Side-chain replacements in a minibinder against a gamma carbonic anhydrase family protein

The target was a gamma carbonic anhydrase family protein from Actinomycetota.

Target sequence: MAIYALGELEPTLGNDVYVHPDATVIGNVTLGDGASVWPGAVLRGDYGTISIGARTNIQDGTVIHCTPIDPTTIGAGCVVGHNAHIEGSTIGDNCLIASGSVVLNGSVIGSGAVVGAGAVVPFKFEVPSRAMALGVPAKVRAGFEVPEDHVELNVEMYYHNAQYYRTALRRLDEPDTRA

Starting minibinder, 72 residues: MFERIKAIKEQARKNNSPLQFLQGLVDLADSDVEFQLALFSGKITIEEIVEDLDNGEFEKAIKEQYKKFRGR

Predicted complex (target, then binder):
Amino acid sequence: MAIYALGELEPTLGNDVYVHPDATVIGNVTLGDGASVWPGAVLRGDYGTISIGARTNIQDGTVIHCTPIDPTTIGAGCVVGHNAHIEGSTIGDNCLIASGSVVLNGSVIGSGAVVGAGAVVPFKFEVPSRAMALGVPAKVRAGFEVPEDHVELNVEMYYHNAQYYRTALRRLDEPDTRA
Amino acid sequence: MFERIKAIKEQARKNNSPLQFLQGLVDLADSDVEFQLALFSGKITIEEIVEDLDNGEFEKAIKEQYKKFRGR
């Protein structure tokens, strides 16, 4: 596991947390019960704080940073897709931050909301609960409300996959010491 | 949209992996704006996609794998 202290700043991990060996978790980062962090993801809690809620998955290549003024908070049951960039945002529960999206400082993503693939949420922009934001710069899609439980299958599959990775992942270029 | 779902199923069939089909659907929901719009407006659900599959042997295995995740 690639988990680093930075001076007195140490990550806090809940129960059943999975951090892939090729992920990087630095400093003041809290990972809630059942959260997972996947290959190439970087959570750097050096300048401020990063808080990740229970069962949230942070997928491959995603970069999360923060500042003293704008900490990063991501609620429970969220899906953060591949190669996202989140910096200094407050994100509620049960959100999708889709692949390739950018969520910038001071923004607020309401619970159950979707930031669509490739969207850029600008500084201080607010996405209401259960809304969908799309585009560059992101705009809230009018006229509908995102269904409840829209990320539940992904969350369950990643939780299950994390438990499998705990026991099934073996690095082939080092000797197995369990023989 | 249906063309992409069909392609995901054919790839999962080649690999004999019902799980890969479900993974493909969630990956599509994470990365494809057209599919996102259909899902998140409520016009279609993943449950409906799975339930509407034929009753072939591979398709039944997909339905069983889906129920396993729903049973949590």
């Amino acid at each position: 596991m690639a988990i680093y202290a930075l001076g007195e700043l140490e990550p806090t991990l809940g129960n059943d947390v999975y951090v892939h060996p090729d992920a990087t978790v630095i400093g003041n980062v809290t990972l809630g019960d059942g959260a997972s962090v996947w290959p190439g993801a970087v959570l750097r809690g050096d300048y401020g704080t990063i808080s990740i809620g229970a069962r949230t998955n942070i997928q491959d290549g995603t970069v999360i940073h923060c500042t003293p003024i704008d900490p990063t908070t991501i609620g429970a049951g969220c899906v953060v897709g591949h190669n996202a960039h989140i910096e200094g945002s407050t994100i509620g529960d049960n959100c999708l931050i889709a692949s390739g999206s950018v969520v910038l400082n001071g923004s607020v993503i309401g619970s159950g909301a979707v930031v669509g693939a490739g969207a850029v949420v600008p500084f201080k922009f607010e996405v209401p609960s259960r809304a969908m934001a799309l585009g560059v710069p992101a705009k809230v899609r009018a006229g509908f409300e995102v269904p409840e439980d829209h990320v539940e299958l992904n969350v369950e599959m990643y939780y299950h996959n994390a438990q499998y990775y705990r026991t099934a992942l073996r690095r082939l270029d080092e000797p197995d010491t369990r023989a | 949209m249906f063309e992409r779902i069909k392609a995901i199923k054919e790839q999962a069939r080649k690999n004999n992996s019902p799980l890969q089909f479900l993974q493909g659907l969630v990956d599509l929901a994470d990365s494809d704006v057209e599919f996102q719009l259909a899902l998140f407006s409520g016009k279609i659900t993943i449950e409906e996609i799975v339930e509407d599959l034929d009753n072939g042997e591979f398709e039944k295995a997909i339905k069983e794998q889906y129920k396993k995740f729903r049973g949590r």

All complexes were modeled, so every structure and binding outcome here is a prediction rather than a measurement.

In silico, the Q36D mutant's affinity fell far below that of the starting design. In binder helix 3, Q36 had hydrogen-bonded to the backbone of target A117, whereas D36 only grazed target L96 and M132. Contacts also shifted at binder L37 and F40. Aspartate is shorter and lacks an amide donor, so the lost bond was a likely cause.

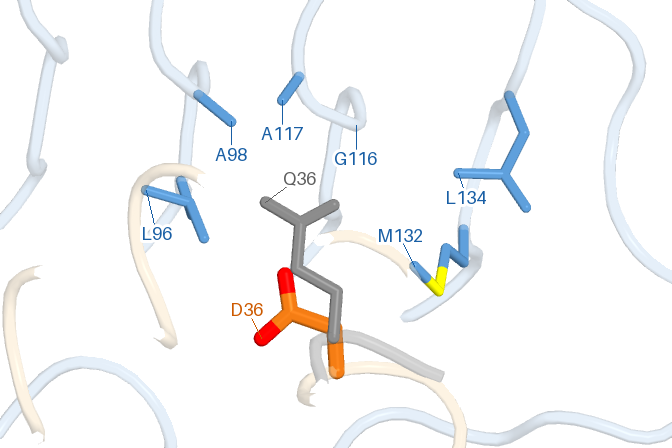
Q36D is shown with the old side chain in gray, the new one in orange and target residues, including L96, A117 and M132, in blue. Each close-up shows one of several predicted models, with close polar atoms joined by dashes; some don't hold up in repeat predictions, and the text doesn't count them.

F69M, in binder helix 5, seemed inconsequential for predicted binding. The phenylalanine had rested against target L153, E156, M157 and H160. Methionine kept all but H160, while binder L22 lost touch with target M157. A flexible nonpolar chain apparently could stand in for the ring. The starting design remained the running best.

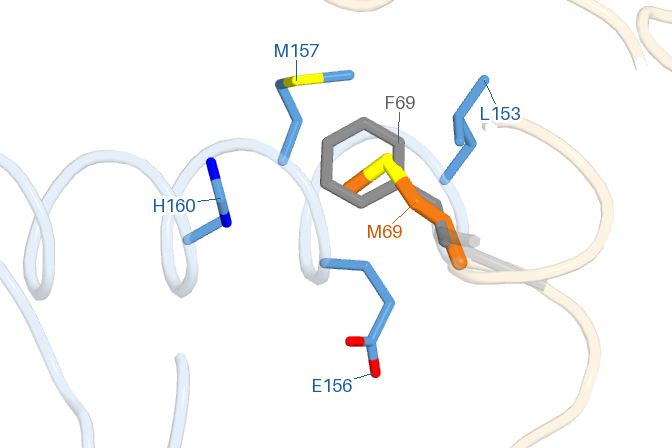
F69M is shown with target L153, E156, M157 and H160.

The I46V mutant showed essentially unchanged binding in the model. In binder helix 4, I46 had leaned on target L153, which the smaller valine scarcely reached. That contact probably contributed little, and the replacement was not kept.

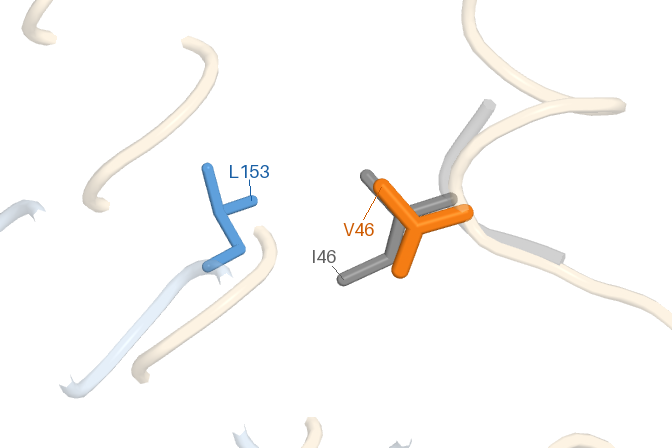
I46V is shown beside target L153.

Under D30Q, predicted binding was better. In binder helix 2, D30 had hydrogen-bonded only to target S99. Q30 kept backbone bonds to S99, added hydrogen bonds to target Q59 and N154, and lay against target V79. The longer, neutral amide seemed to reach polar partners that aspartate could not. D30Q became the running best.

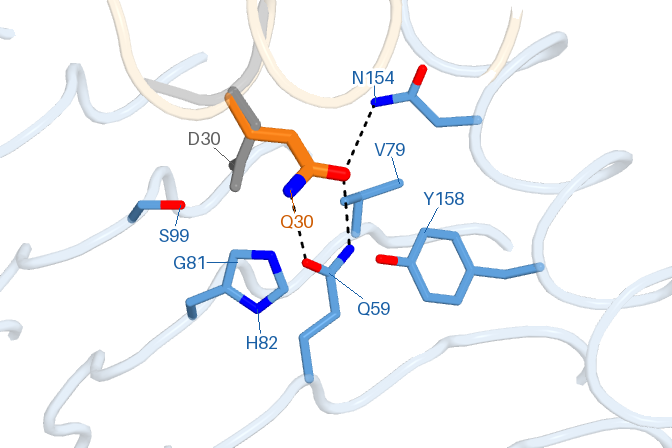
D30Q is shown among target residues including Q59, V79, S99 and N154.

The Y66S mutant's computed affinity declined relative to the running best. In binder helix 5, Y66 had covered target L153, while serine made no lasting target contact. A salt bridge from binder R70 to target E152 also disappeared, although binder L37 gained contact with target F144. Either loss could have mattered, and Y66 stayed.

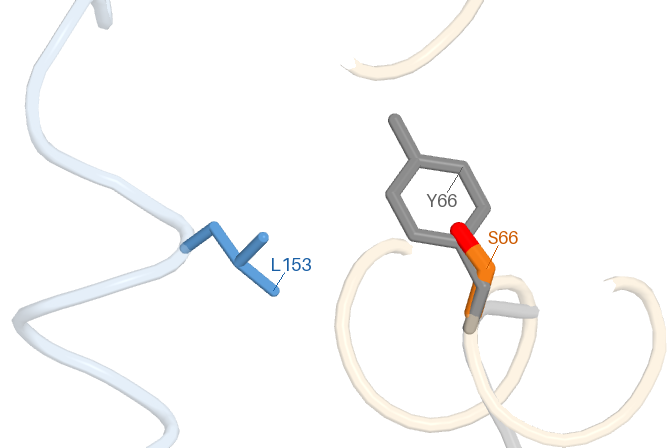
Y66S is shown beside target L153.

Placed in the running best, Q36I appeared strongly unfavorable to predicted binding. Isoleucine met target M132, but its side chain could not hydrogen-bond to the target A117 backbone. Binder R70 also lost its salt bridge to target E152, while binder F40 picked up target P147. Nonpolar contact seemed a poor substitute for glutamine's bond, and Q36 was retained.

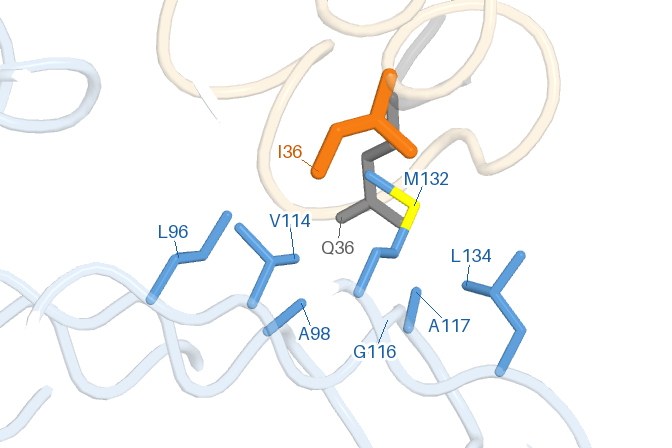
Q36I is shown among target residues including G116, A117 and M132.

The L37I mutant showed about the same modeled binding as the running best. In binder helix 3, leucine had touched target M132 and L134, and isoleucine kept L134 while trading M132 for target R141. The site appeared to accept either nonpolar shape, and L37 stayed.

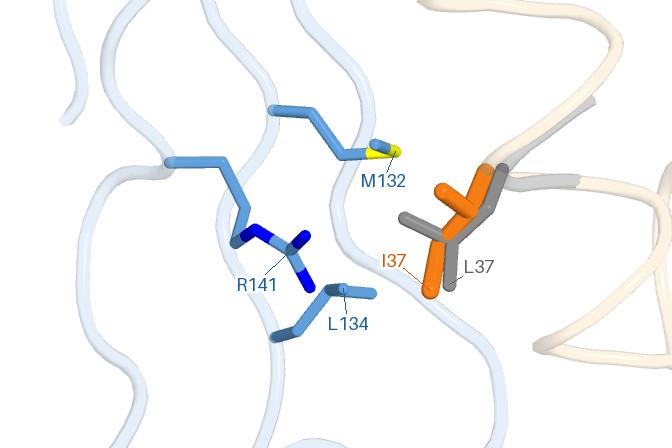
L37I is shown with target M132, L134 and R141.

Under F40L, binding was predicted to be worse. The ring, on binder helix 3, had nestled among target L96, V114, M132, V146 and H150. Leucine lost L96 and H150 and gained target F144. Elsewhere, binder S41 lost target F144 and binder Q30 lost target V79, while binder S31 gained a hydrogen bond to target S99. Altered packing around this largely nonpolar pocket may have been responsible. F40 stayed.

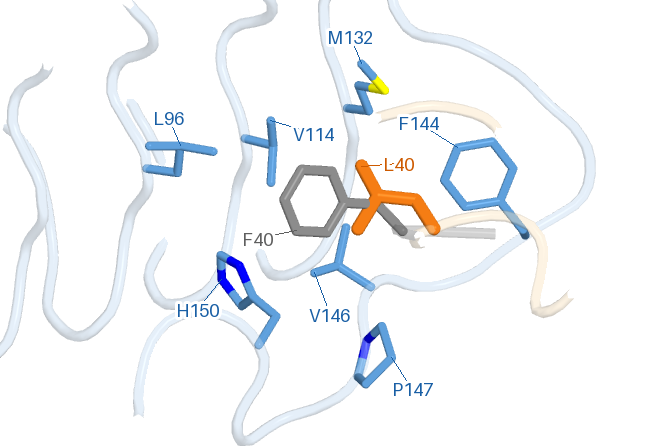
F40L is shown among target residues including L96, V114, M132, F144 and H150.

In silico, the F40D mutant's affinity dropped far below the running best. Of the ring's target partners, aspartate kept only M132, adding F144. Binder Q30, V33 and S41 lost contact with target V79, L134 and F144, respectively. New hydrogen bonds from binder Q30 to target H82 and binder S31 to target S99 did not compensate. A charge among nonpolar side chains was probably costly, and the mutant was dropped.

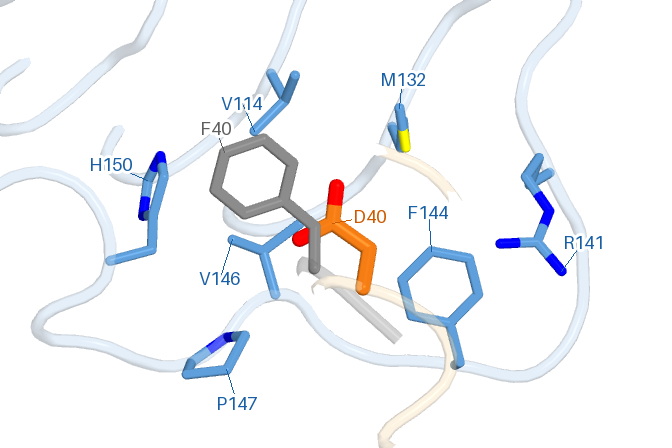
F40D is shown among target residues including V114, M132, F144 and V146.

Q23T, in binder helix 2, seemed to make little difference to predicted binding. Glutamine had lain against target M157 and hydrogen-bonded to target N161, whereas threonine only brushed M157. Glutamine's contacts therefore appeared dispensable. The running best did not change.

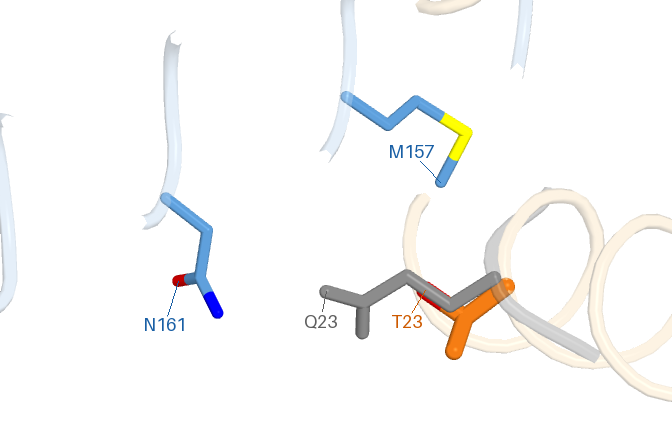
Q23T is shown with target M157 and N161.

The D32I mutant showed reduced binding in the model and was not kept. At this binder loop position, both side chains only skimmed target A117, and binder S31 gained a hydrogen bond to target S99. The contacts did not explain the decline. Aspartate often suits turns better than a branched nonpolar residue does, so an effect on the loop was possible.

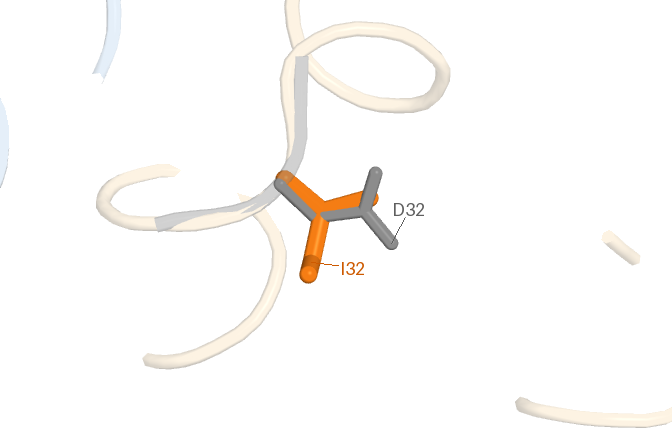
D32I is shown with no target residue close enough to be drawn.

Under F40Q, computed binding was worse. Glutamine reached the ring's target partners except L96 and added F144, but binder S41 again lost target F144 and binder Q30 lost target V79. Reaching similar neighbors was not enough, perhaps because a polar amide gave up water without gaining a hydrogen bond to the target. F40 was retained.

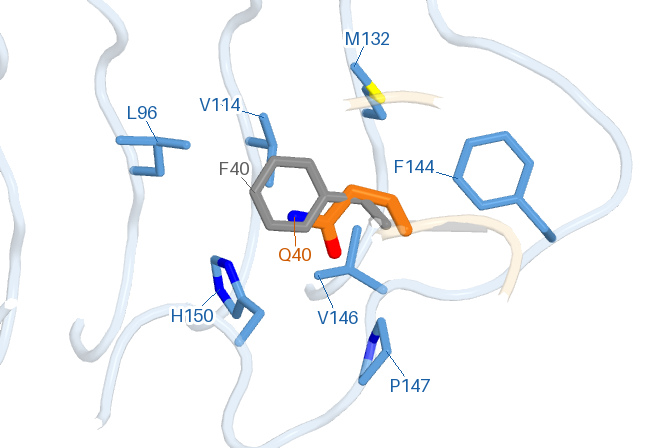
F40Q is shown among target residues including V114, M132, F144, V146 and H150.

The Q36G mutant's predicted affinity declined relative to the running best. Without a side chain, the position lost its bond to the target A117 backbone and hardly reached target M132. Binder Q30 exchanged target V79 for L96 and gained a hydrogen bond to target H82. The missing A117 bond was again the likely cost, and glycine may also have loosened the helix. Q36 stayed.

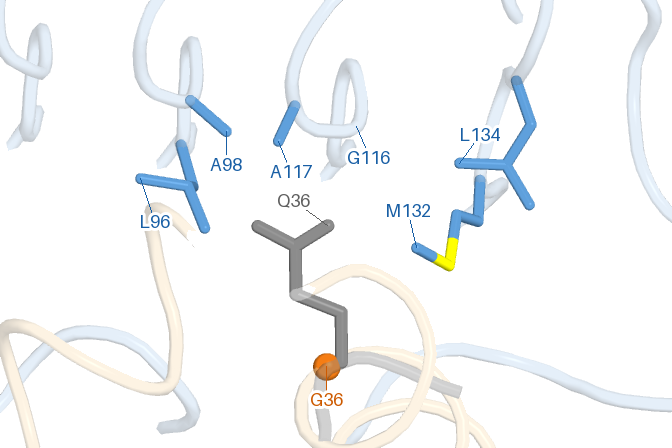
Q36G is shown among target residues including L96, A117 and M132.

In the running best, F40I appeared neutral for predicted binding, and it was not kept. Isoleucine retained only target M132 and V146, so an aromatic ring did not seem essential. As with leucine, binder S31 bonded to target S99 and binder Q30 lost target V79. Unlike leucine, aspartate and glutamine, however, isoleucine left binder S41 against target F144. That difference might explain the tolerance, although no mutant isolated it.

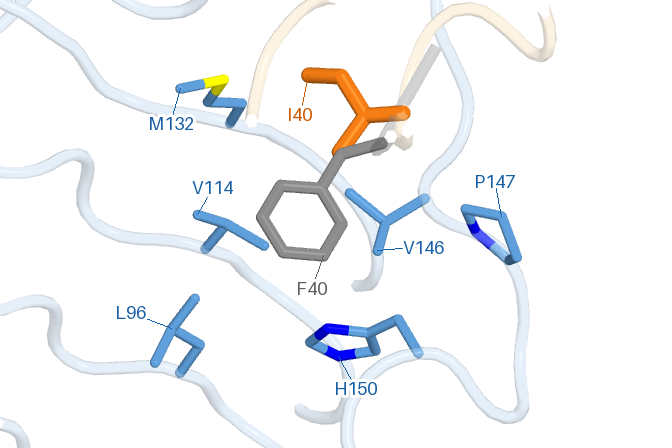
F40I is shown among target residues including V114, M132, V146 and H150.

The Q23W mutant showed improved binding in the model. Tryptophan gave up glutamine's hydrogen bond to target N161 but spread across target M157, Y158 and N161. Binder Q30 gained a hydrogen bond to target H82 and lost target V79, and binder I46 drew away from target L153. The broad ring probably covered this target helix better than glutamine or threonine had. Q23W/D30Q became the running best.

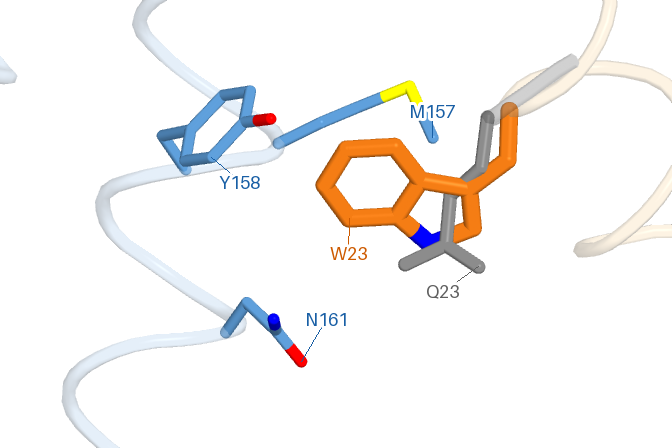
Q23W is shown with target M157, Y158 and N161.

Under L19V, predicted binding was essentially unaffected. In binder helix 2, both leucine and valine made only glancing contact with target M157, suggesting a peripheral position. Binder I46 regained target L153 without evident benefit, and L19 stayed.

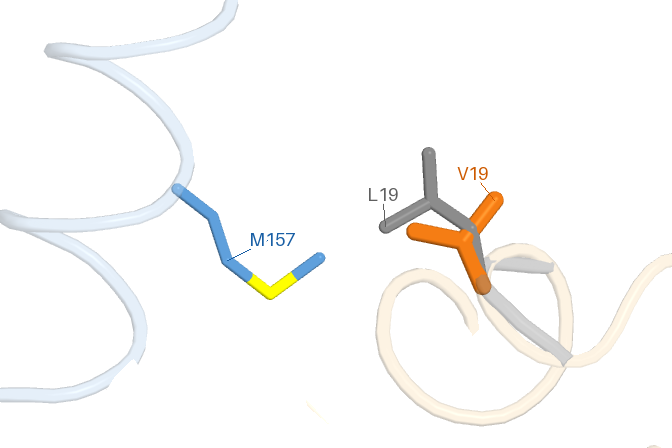
L19V is shown beside target M157.

In silico, the Q36M mutant's affinity fell below the running best. Methionine fitted against target A98, G116, A117 and M132 but made no hydrogen bond to the A117 backbone, and binder Q30 lost its bond to target H82. Since methionine is close to glutamine in length, the amide seemed to matter more than filling the space. The replacement was discarded.

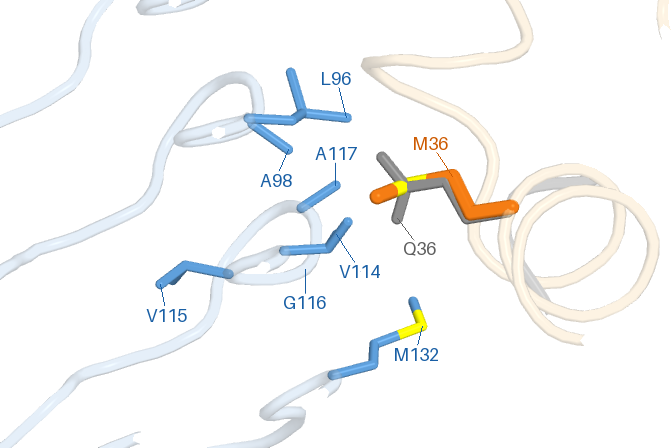
Q36M is shown among target residues including A98, G116, A117 and M132.

The overall best design was Q23W/D30Q. Its predicted binding was far better than that of the starting design, and its interface was modeled with confidence.

Final sequence: MFERIKAIKEQARKNNSPLQFLWGLVDLAQSDVEFQLALFSGKITIEEIVEDLDNGEFEKAIKEQYKKFRGR

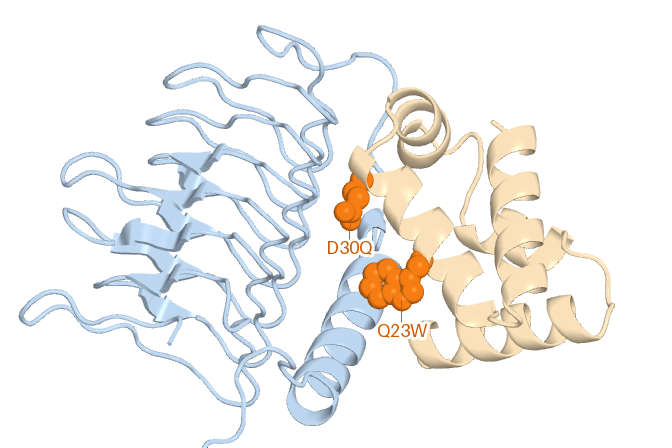
The final complex is shown with the target in pale blue, the binder in pale orange and the side chains from Q23W/D30Q as orange spheres.

The predictions favored a binder that offered hydrogen bonds to the target's loops and nonpolar surface to its helix. Glutamine was preferred at binder position 36, bonded to the target A117 backbone, and at binder position 30, where it reached target Q59 and H82 while its backbone held target S99. Along the target helix, the favored binder residues were large: W23 over target M157, Y158 and N161, Y66 against target L153, and phenylalanine or methionine at position 69. Binder position 40 did best with phenylalanine or isoleucine against target M132 and V146, with binder S41 left against target F144. Binder positions 19, 37 and 46 tolerated similar nonpolar residues. The changes to avoid in the binder, by these predictions, were removing the amide at 36, placing aspartate, glutamine or leucine at 40, shrinking Y66 to serine and replacing loop residue D32 with isoleucine.